Researcher: The starting design is a 90-residue minibinder against a YCII-related domain-containing protein from Micrococcaceae.

Target: MPQFMISVWHAPGIQQRPTGPYGSEEEMQAAFQAVGEFNEQLQAEGAWVFACGLDAPELASVVDGRREEPRVTQGPLAKSMESMGGFWIVEASGPEQAREIATRASRACGQRVELRPLQG

Starting binder: MKLTKEQLKELFKLLNSDDPEAVVKFIAKYVKTKEQVKQFKEYMKKKGVSEEVIKLFKIFARIYNQGMISSYMRERYKRMIQRKLKEEKQ

Backbone model:
């Protein structure tokens, strides 16, 4: 069955705000409630493969091992741009069902998501 | 299946530790069945925890089990729960 990544992206600095991408604690709580319910729906539908939230991009490293002496630098690969904040890996019968799942993910978390097919 | 007396004693200790994350992890690990959820809610109410805060613990325990809590999210919900528990004692 085809697999898809559904990912949430944040502008620089968003994860350091007290409520992250949300305007209030109440909005953050409602989003966490909705995401929890959406995740249970995915599991019940047999569409759940994996999901993970990522830490802030300031905790990332860029690792370049193309030479004998590897280079490691602090921070995200693309500075001053959006960075991935989290993702789902889901199974869907095709692109139409995958878009329906991504629509529900976007509504649950209250943010835009990127839907991208995995090579398979 | 019900929570054991030993598990309830641990929950009381964790609730008094001013560490909401430890309570979230306890729920995630031990509070699984509908009967255990009912026991958990009744126990927390007896200890003076409001329905609102009980709901917050359950929301975050659910997401914790789903693998979707980052270190920043843990800090935010920890602060939120600590603040609300303090307000309930006032």
């Amino acid at each position: 069955m085809p697999q898809f990544m559904i990912s949430v992206w944040h502008a620089p600095g968003i994860q350091q705000r007290p409520t992250g991408p949300y305007g209030s604690e109440e909005e953050m709580q409602a989003a966490f409630q909705a995401v929890g319910e959406f995740n249970e729906q995915l599991q019940a539908e047999g569409a759940w493969v994996f999901a993970c939230g990522l830490d802030a991009p300031e905790l990332a490293s860029v690792v370049d091992g193309r030479r004998e002496e590897p280079r490691v630098t602090q921070g995200p690969l693309a500075k001053s741009m959006e960075s991935m904040g989290g993702f789902w890996i889901v199974e869907a019968s095709g692109p139409e069902q995958a878009r329906e799942i991504a629509t529900r993910a976007s509504r649950a978390c209250g943010q835009r998501v990127e839907l991208r097919p995995l090579q398979g | 299946m019900k929570l054991t007396k030993e598990q309830l004693k641990e929950l009381f200790k964790l609730l008094n530790s001013d560490d909401p994350e430890a309570v979230v992890k306890f729920i995630a690990k031990y509070v699984k069945t509908k009967e255990q959820v009912k026991q958990f809610k009744e126990y927390m109410k007896k200890k003076g925890v409001s329905e609102e805060v009980i709901k917050l613990f359950k929301i975050f325990a659910r997401i914790y089990n789903q693998g979707m809590i980052s270190s920043y999210m843990r800090e935010r919900y920890k602060r939120m729960i600590q603040r609300k528990l303090k307000e309930e004692k006032q």

How does it sit?

Modeller: The structures and the effects of every substitution are computational predictions, not measurements. Binder helix 4 lies along a target helix: Ile59, Phe60 and Ile63 meet target Phe32, Arg62 forms a salt bridge with target Glu40, and Gln66 hydrogen-bonds to target Asn39. In the following loop, Met68 reaches the target's strands. Helix 5 adds Met73 against target Phe32 and Arg83 opposite target Glu25.

Researcher: What does Arg76→Ala in helix 5 do?

Modeller: Predicted binding is improved, making this the baseline for the next variant. Arginine hydrogen-bonds to the backbone of target Gln15, Arg17 and Pro18, whereas alanine rests against target Met28. A small nonpolar group may fit well enough here to outweigh the lost bonds.

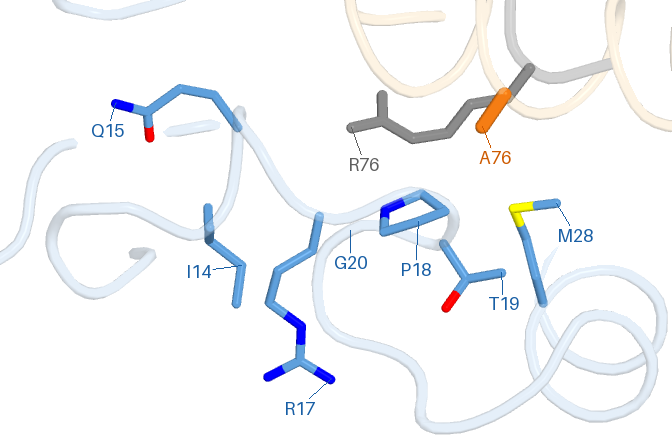
Arg76→Ala near target Gln15, Arg17, Pro18 and Met28, with the old side chain gray, the new one orange and target residues blue. In every panel, a dashed line is a polar contact in that particular model; the discussion ignores those that don't recur across predictions.

Researcher: And Ser70→Thr/Tyr72→Phe?

Modeller: This ranks higher and becomes the baseline. In the loop, Ser70 only grazes target Leu54, while threonine reaches target His10. In helix 5, ring 72 leaves target Gln15 and gains target Gly20, Tyr22 and Phe32. Shedding the hydroxyl plausibly suits those aromatic surroundings, though neither substitution can be credited alone.

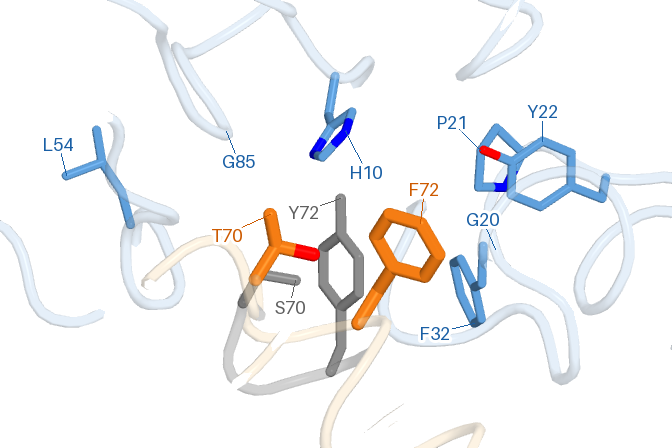
Ser70→Thr/Tyr72→Phe with target His10, Pro21, Tyr22 and Phe32.

Researcher: What about Ile69→Thr/Phe72→Tyr/Met73→Gln?

Modeller: Computed binding goes down sharply. The restored tyrosine abandons the aromatic cluster and hydrogen-bonds to target Glu58. Gln73 puts a polar amide against target Phe32, and loop residue Thr69 has no lasting contact. Poorer nonpolar packing is a likely cause.

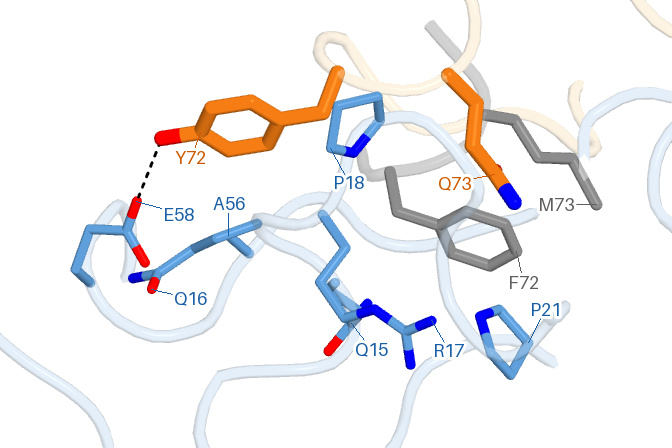
Phe72→Tyr/Met73→Gln with target Gln15, Gln16, Ala56 and Glu58.

Researcher: How does Arg62→Gln fare?

Modeller: It ranks lower. Glutamine still touches target Gly36, but the salt bridge to target Glu40 becomes a hydrogen bond from a neutral side chain, suggesting that positive charge matters here.

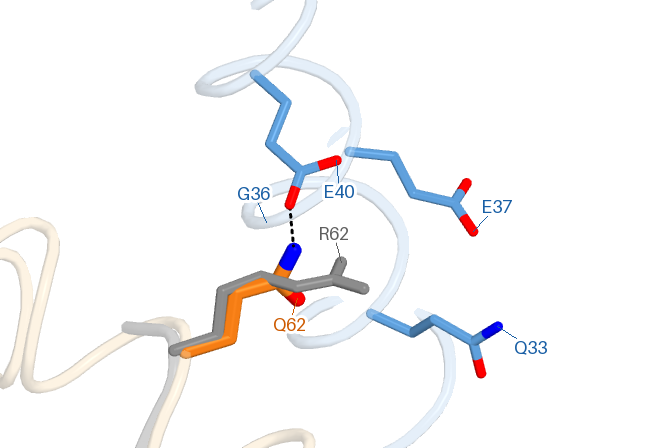
Arg62→Gln beside target Gly36 and Glu40.

Researcher: And Arg74→Asn/Met80→Val, both in helix 5?

Modeller: The modelled interaction gets much weaker. Asn74 loses arginine's salt bridge with target Asp55, and the shorter Val80 keeps target Glu25 but no longer reaches target Met28. Both new residues also tend to form helices less readily, which may add to the cost.

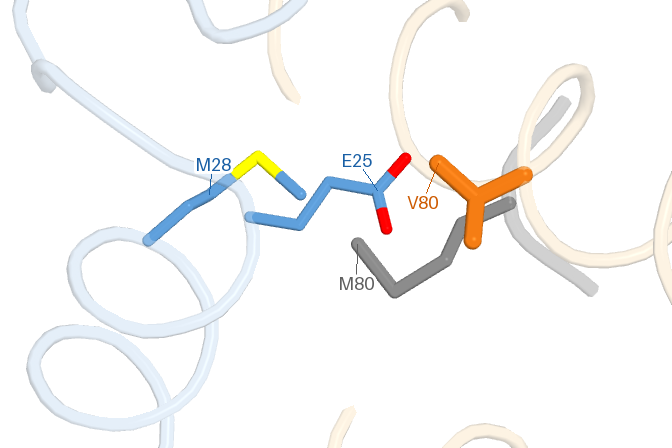
Met80→Val with target Glu25 and Met28.

Researcher: What happens with Lys5→Glu/Arg62→Phe?

Modeller: Predicted binding is greatly reduced. Phe62 lies against target Gly36 and Glu40 but cannot pair with the acid's charge. Position 5, in helix 1, has no persistent target contact either way, although its charge reversal could act indirectly.

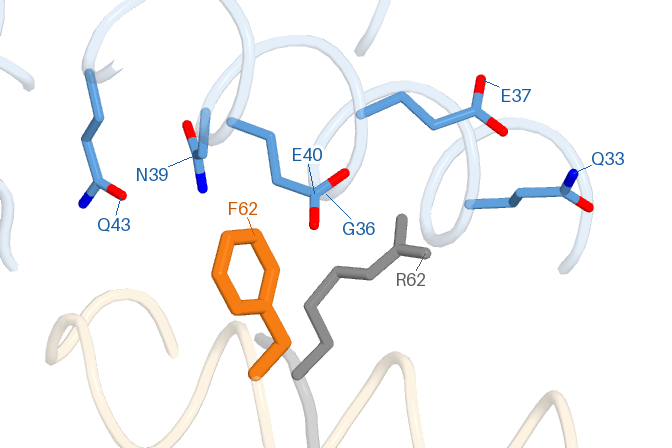
Arg62→Phe near target Gly36, Glu37 and Glu40.

Researcher: And Gln66→Phe/Ile69→Val/Met73→Glu?

Modeller: This ranks far lower, and the binder cannot be placed reliably, so only the old contacts offer clues. Phenylalanine cannot reproduce Gln66's hydrogen bonds to target Asn39 and the Gly36 backbone, while Glu73 would bring a charge against target Phe32.

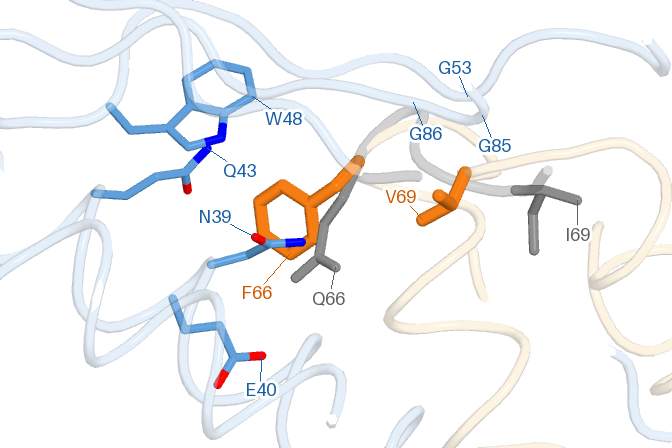
Gln66→Phe/Ile69→Val with target Asn39, Trp48 and Gly53.

Researcher: What about Arg62→Lys/Ile69→Val?

Modeller: Predicted binding is essentially unchanged, and the baseline stays. Lysine preserves the salt bridge with target Glu40, consistent with charge being what position 62 needs. Valine, like isoleucine, merely brushes target Gly53 and Leu54.

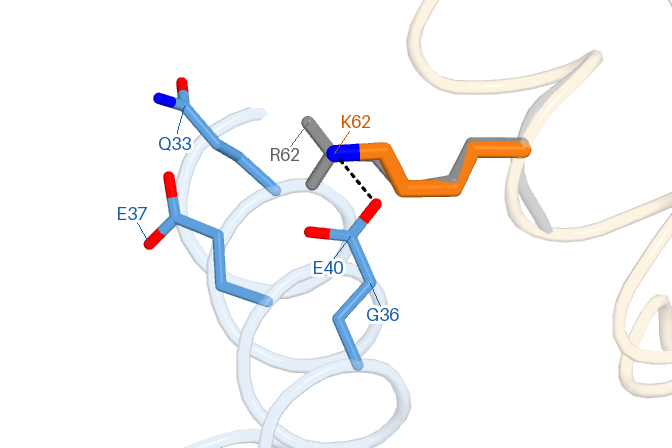
Arg62→Lys beside target Gly36 and Glu40.

Researcher: How does Met68→Ser/Ser71→Leu/Arg83→Asn compare?

Modeller: It is predicted to destabilize the complex severely, leaving the binding geometry uncertain. Serine is probably too small to replace Met68 against target Ala51 and Trp88. Leucine lacks Ser71's hydroxyl, a likely partner for target Gln15, and Asn83 cannot form a salt bridge with target Glu25.

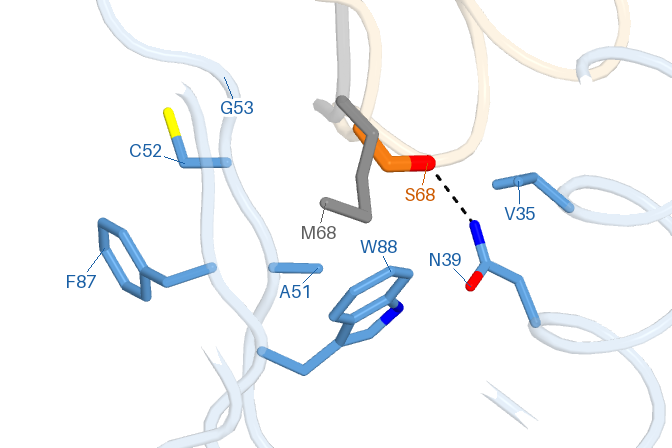
Met68→Ser among target Ala51, Cys52, Phe87 and Trp88.

Researcher: And Phe60→Met/Arg62→Gln/Met73→Gln?

Modeller: Computed binding drops steeply, with no dependable arrangement of the chains. Gln62 is already unfavorable alone. The other substitutions both alter side chains touching target Phe32, which may explain the larger loss.

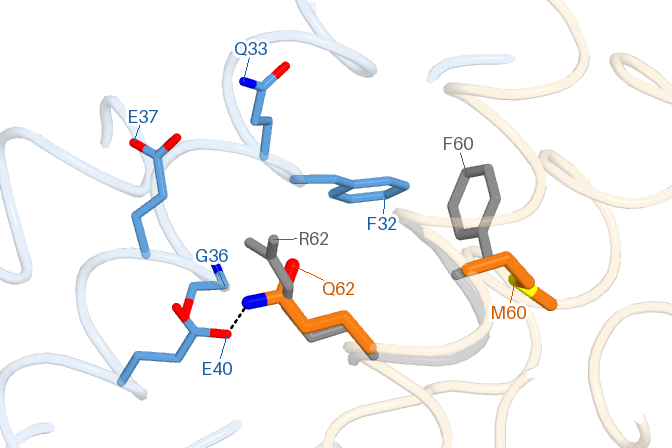
Phe60→Met/Arg62→Gln with target Phe32, Gly36 and Glu40.

Researcher: What does Arg62→Tyr/Ile63→Trp/Gly67→Met do?

Modeller: It ranks much lower, and its placement is unresolved. Tyrosine removes the charge facing target Glu40, and tryptophan may crowd target Phe32. Loop residue Gly67 makes a backbone hydrogen bond with target Gly53, a close approach that a side chain could obstruct.

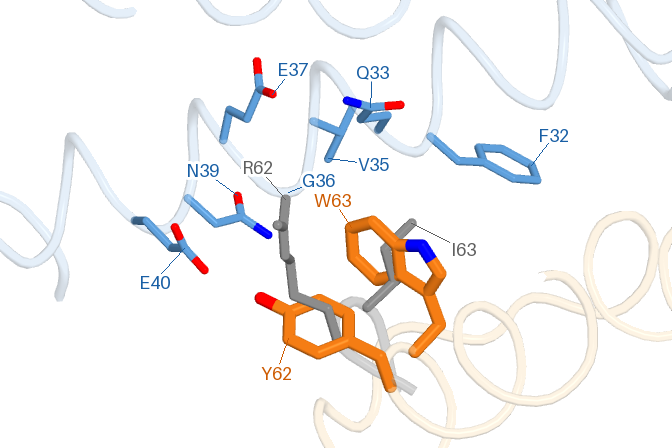
Arg62→Tyr/Ile63→Trp near target Phe32, Val35 and Glu40.

Researcher: And Leu85→Ala, toward the end of helix 5?

Modeller: Predicted binding is reduced. Neither side chain consistently touches the target. Binder Thr70 loses target His10, but the contacts don't explain how this distant substitution acts.

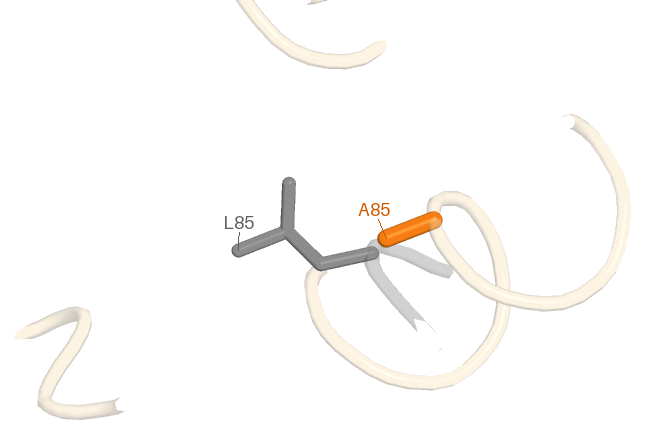
Leu85→Ala, with no target residue close enough to draw.

Researcher: What about Ile59→Arg/Phe72→Val?

Modeller: The modelled interaction weakens greatly. Arg59 keeps target Phe32 and hydrogen-bonds to target Gln33, but loses target Gln29. Val72 gives up target Pro21, Tyr22 and Phe32 for target Ile14 and Gln15. It seems too small to fill the ring's place, though either substitution could contribute.

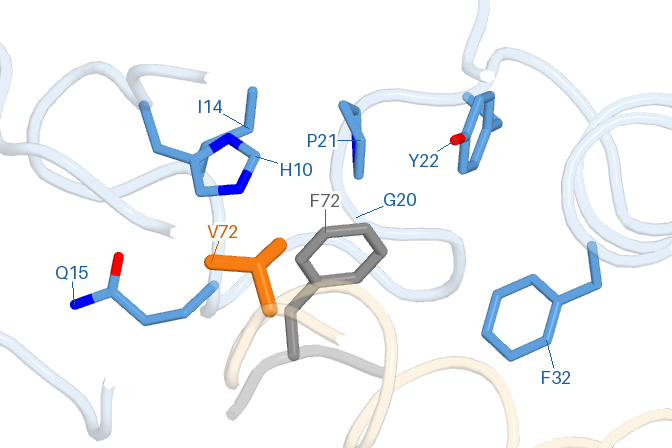
Phe72→Val with target Ile14, Pro21, Tyr22 and Phe32.

Researcher: And Arg62→His/Phe72→Asn/Lys84→Tyr?

Modeller: This ranks far below the baseline and yields no trustworthy structure of the complex. Mostly neutral histidine is a poor partner for target Glu40, and small, polar asparagine is unlikely to replace Phe72's aromatic packing. Lys84 only skims target Glu25, so its part is unclear.

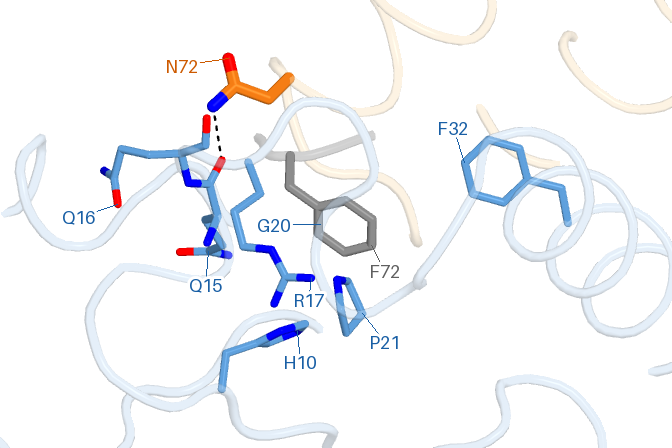
Phe72→Asn near target His10, Pro21 and Phe32.

Researcher: How does Met73→Leu fare?

Modeller: Computed binding goes down a long way, although leucine still touches target Phe32. Nearby, binder Thr70 loses target His10, and binder Ser71 loses its hydrogen bonds to target Gln15 and Leu54. Branched leucine may displace this segment where flexible methionine fits, so hydrophobicity alone appears insufficient.

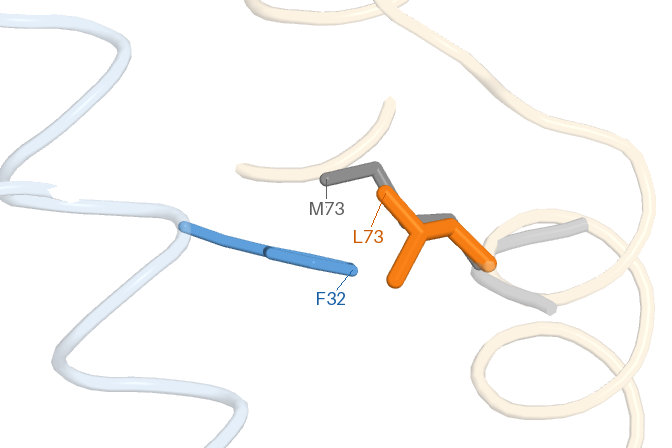
Met73→Leu beside target Phe32.

Researcher: And Val37→Arg/Ile63→Leu/Tyr77→Leu?

Modeller: The modelled interaction gets stronger, and this becomes the baseline. Leu77 in helix 5 reaches target Phe32, whereas tyrosine has no stable contact. Position 63 moves from target Phe32 to Val35, and position 37, in helix 3, stays off the interface. Binder Met68 also gains target Gly86 and Phe87. Broader nonpolar packing may be responsible, but the substitutions' shares cannot be separated.

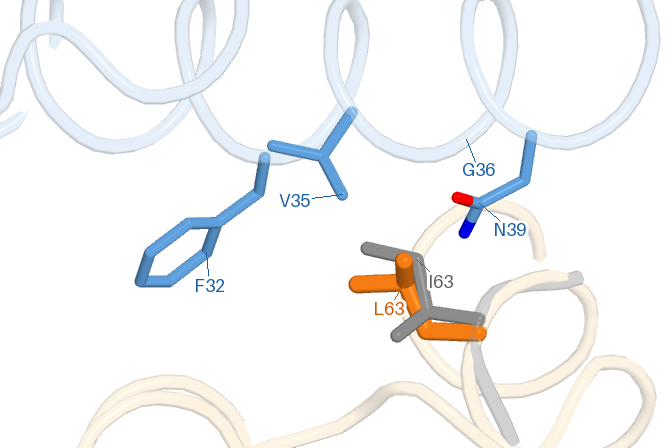
Ile63→Leu with target Phe32 and Val35.

Researcher: Which design is best overall?

Modeller: That one, carrying Val37→Arg/Ile63→Leu/Ser70→Thr/Tyr72→Phe/Arg76→Ala/Tyr77→Leu. It ranks far higher than the start, and its interface is predicted with confidence.

Final binder: MKLTKEQLKELFKLLNSDDPEAVVKFIAKYVKTKEQRKQFKEYMKKKGVSEEVIKLFKIFARLYNQGMITSFMREALKRMIQRKLKEEKQ

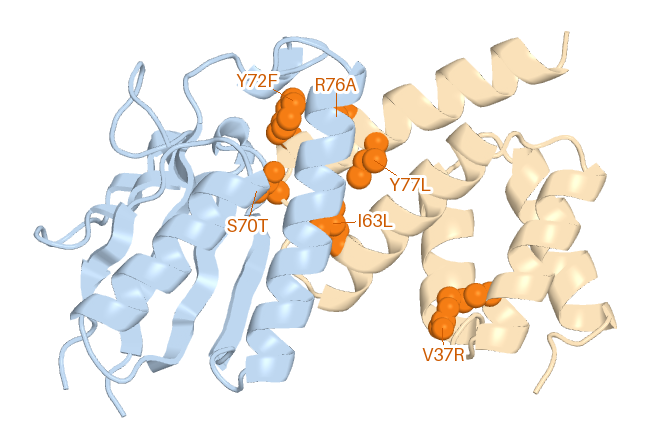
The final complex, with the target pale blue, the binder pale orange and side chains that differ from the start as orange spheres.

Researcher: What does this target want from a binder?

Modeller: The predictions favor a closely fitted nonpolar surface around target Met28, Phe32 and Val35. The binder supplies it with an aromatic ring lacking a hydroxyl at 72, flexible methionines at 73 and 80, a small residue at 76, and aliphatic side chains at 59, 63 and 77. Its loop meets the target's strands through Gly67's backbone, the long Met68 and Thr70.

Around that core, they favor hydrogen bonds from binder Gln66 and Ser71, arginine or lysine at 62 for target Glu40, and positive charges at 83 and 84 for target Glu25. The evidence is clearest at 62, 73 and 76, where single substitutions isolate the effect. The predictions argue against neutralizing 62, putting leucine at 73 or restoring arginine at 76, and, less directly, against polar residues at 73 or smaller or more polar ones at 72.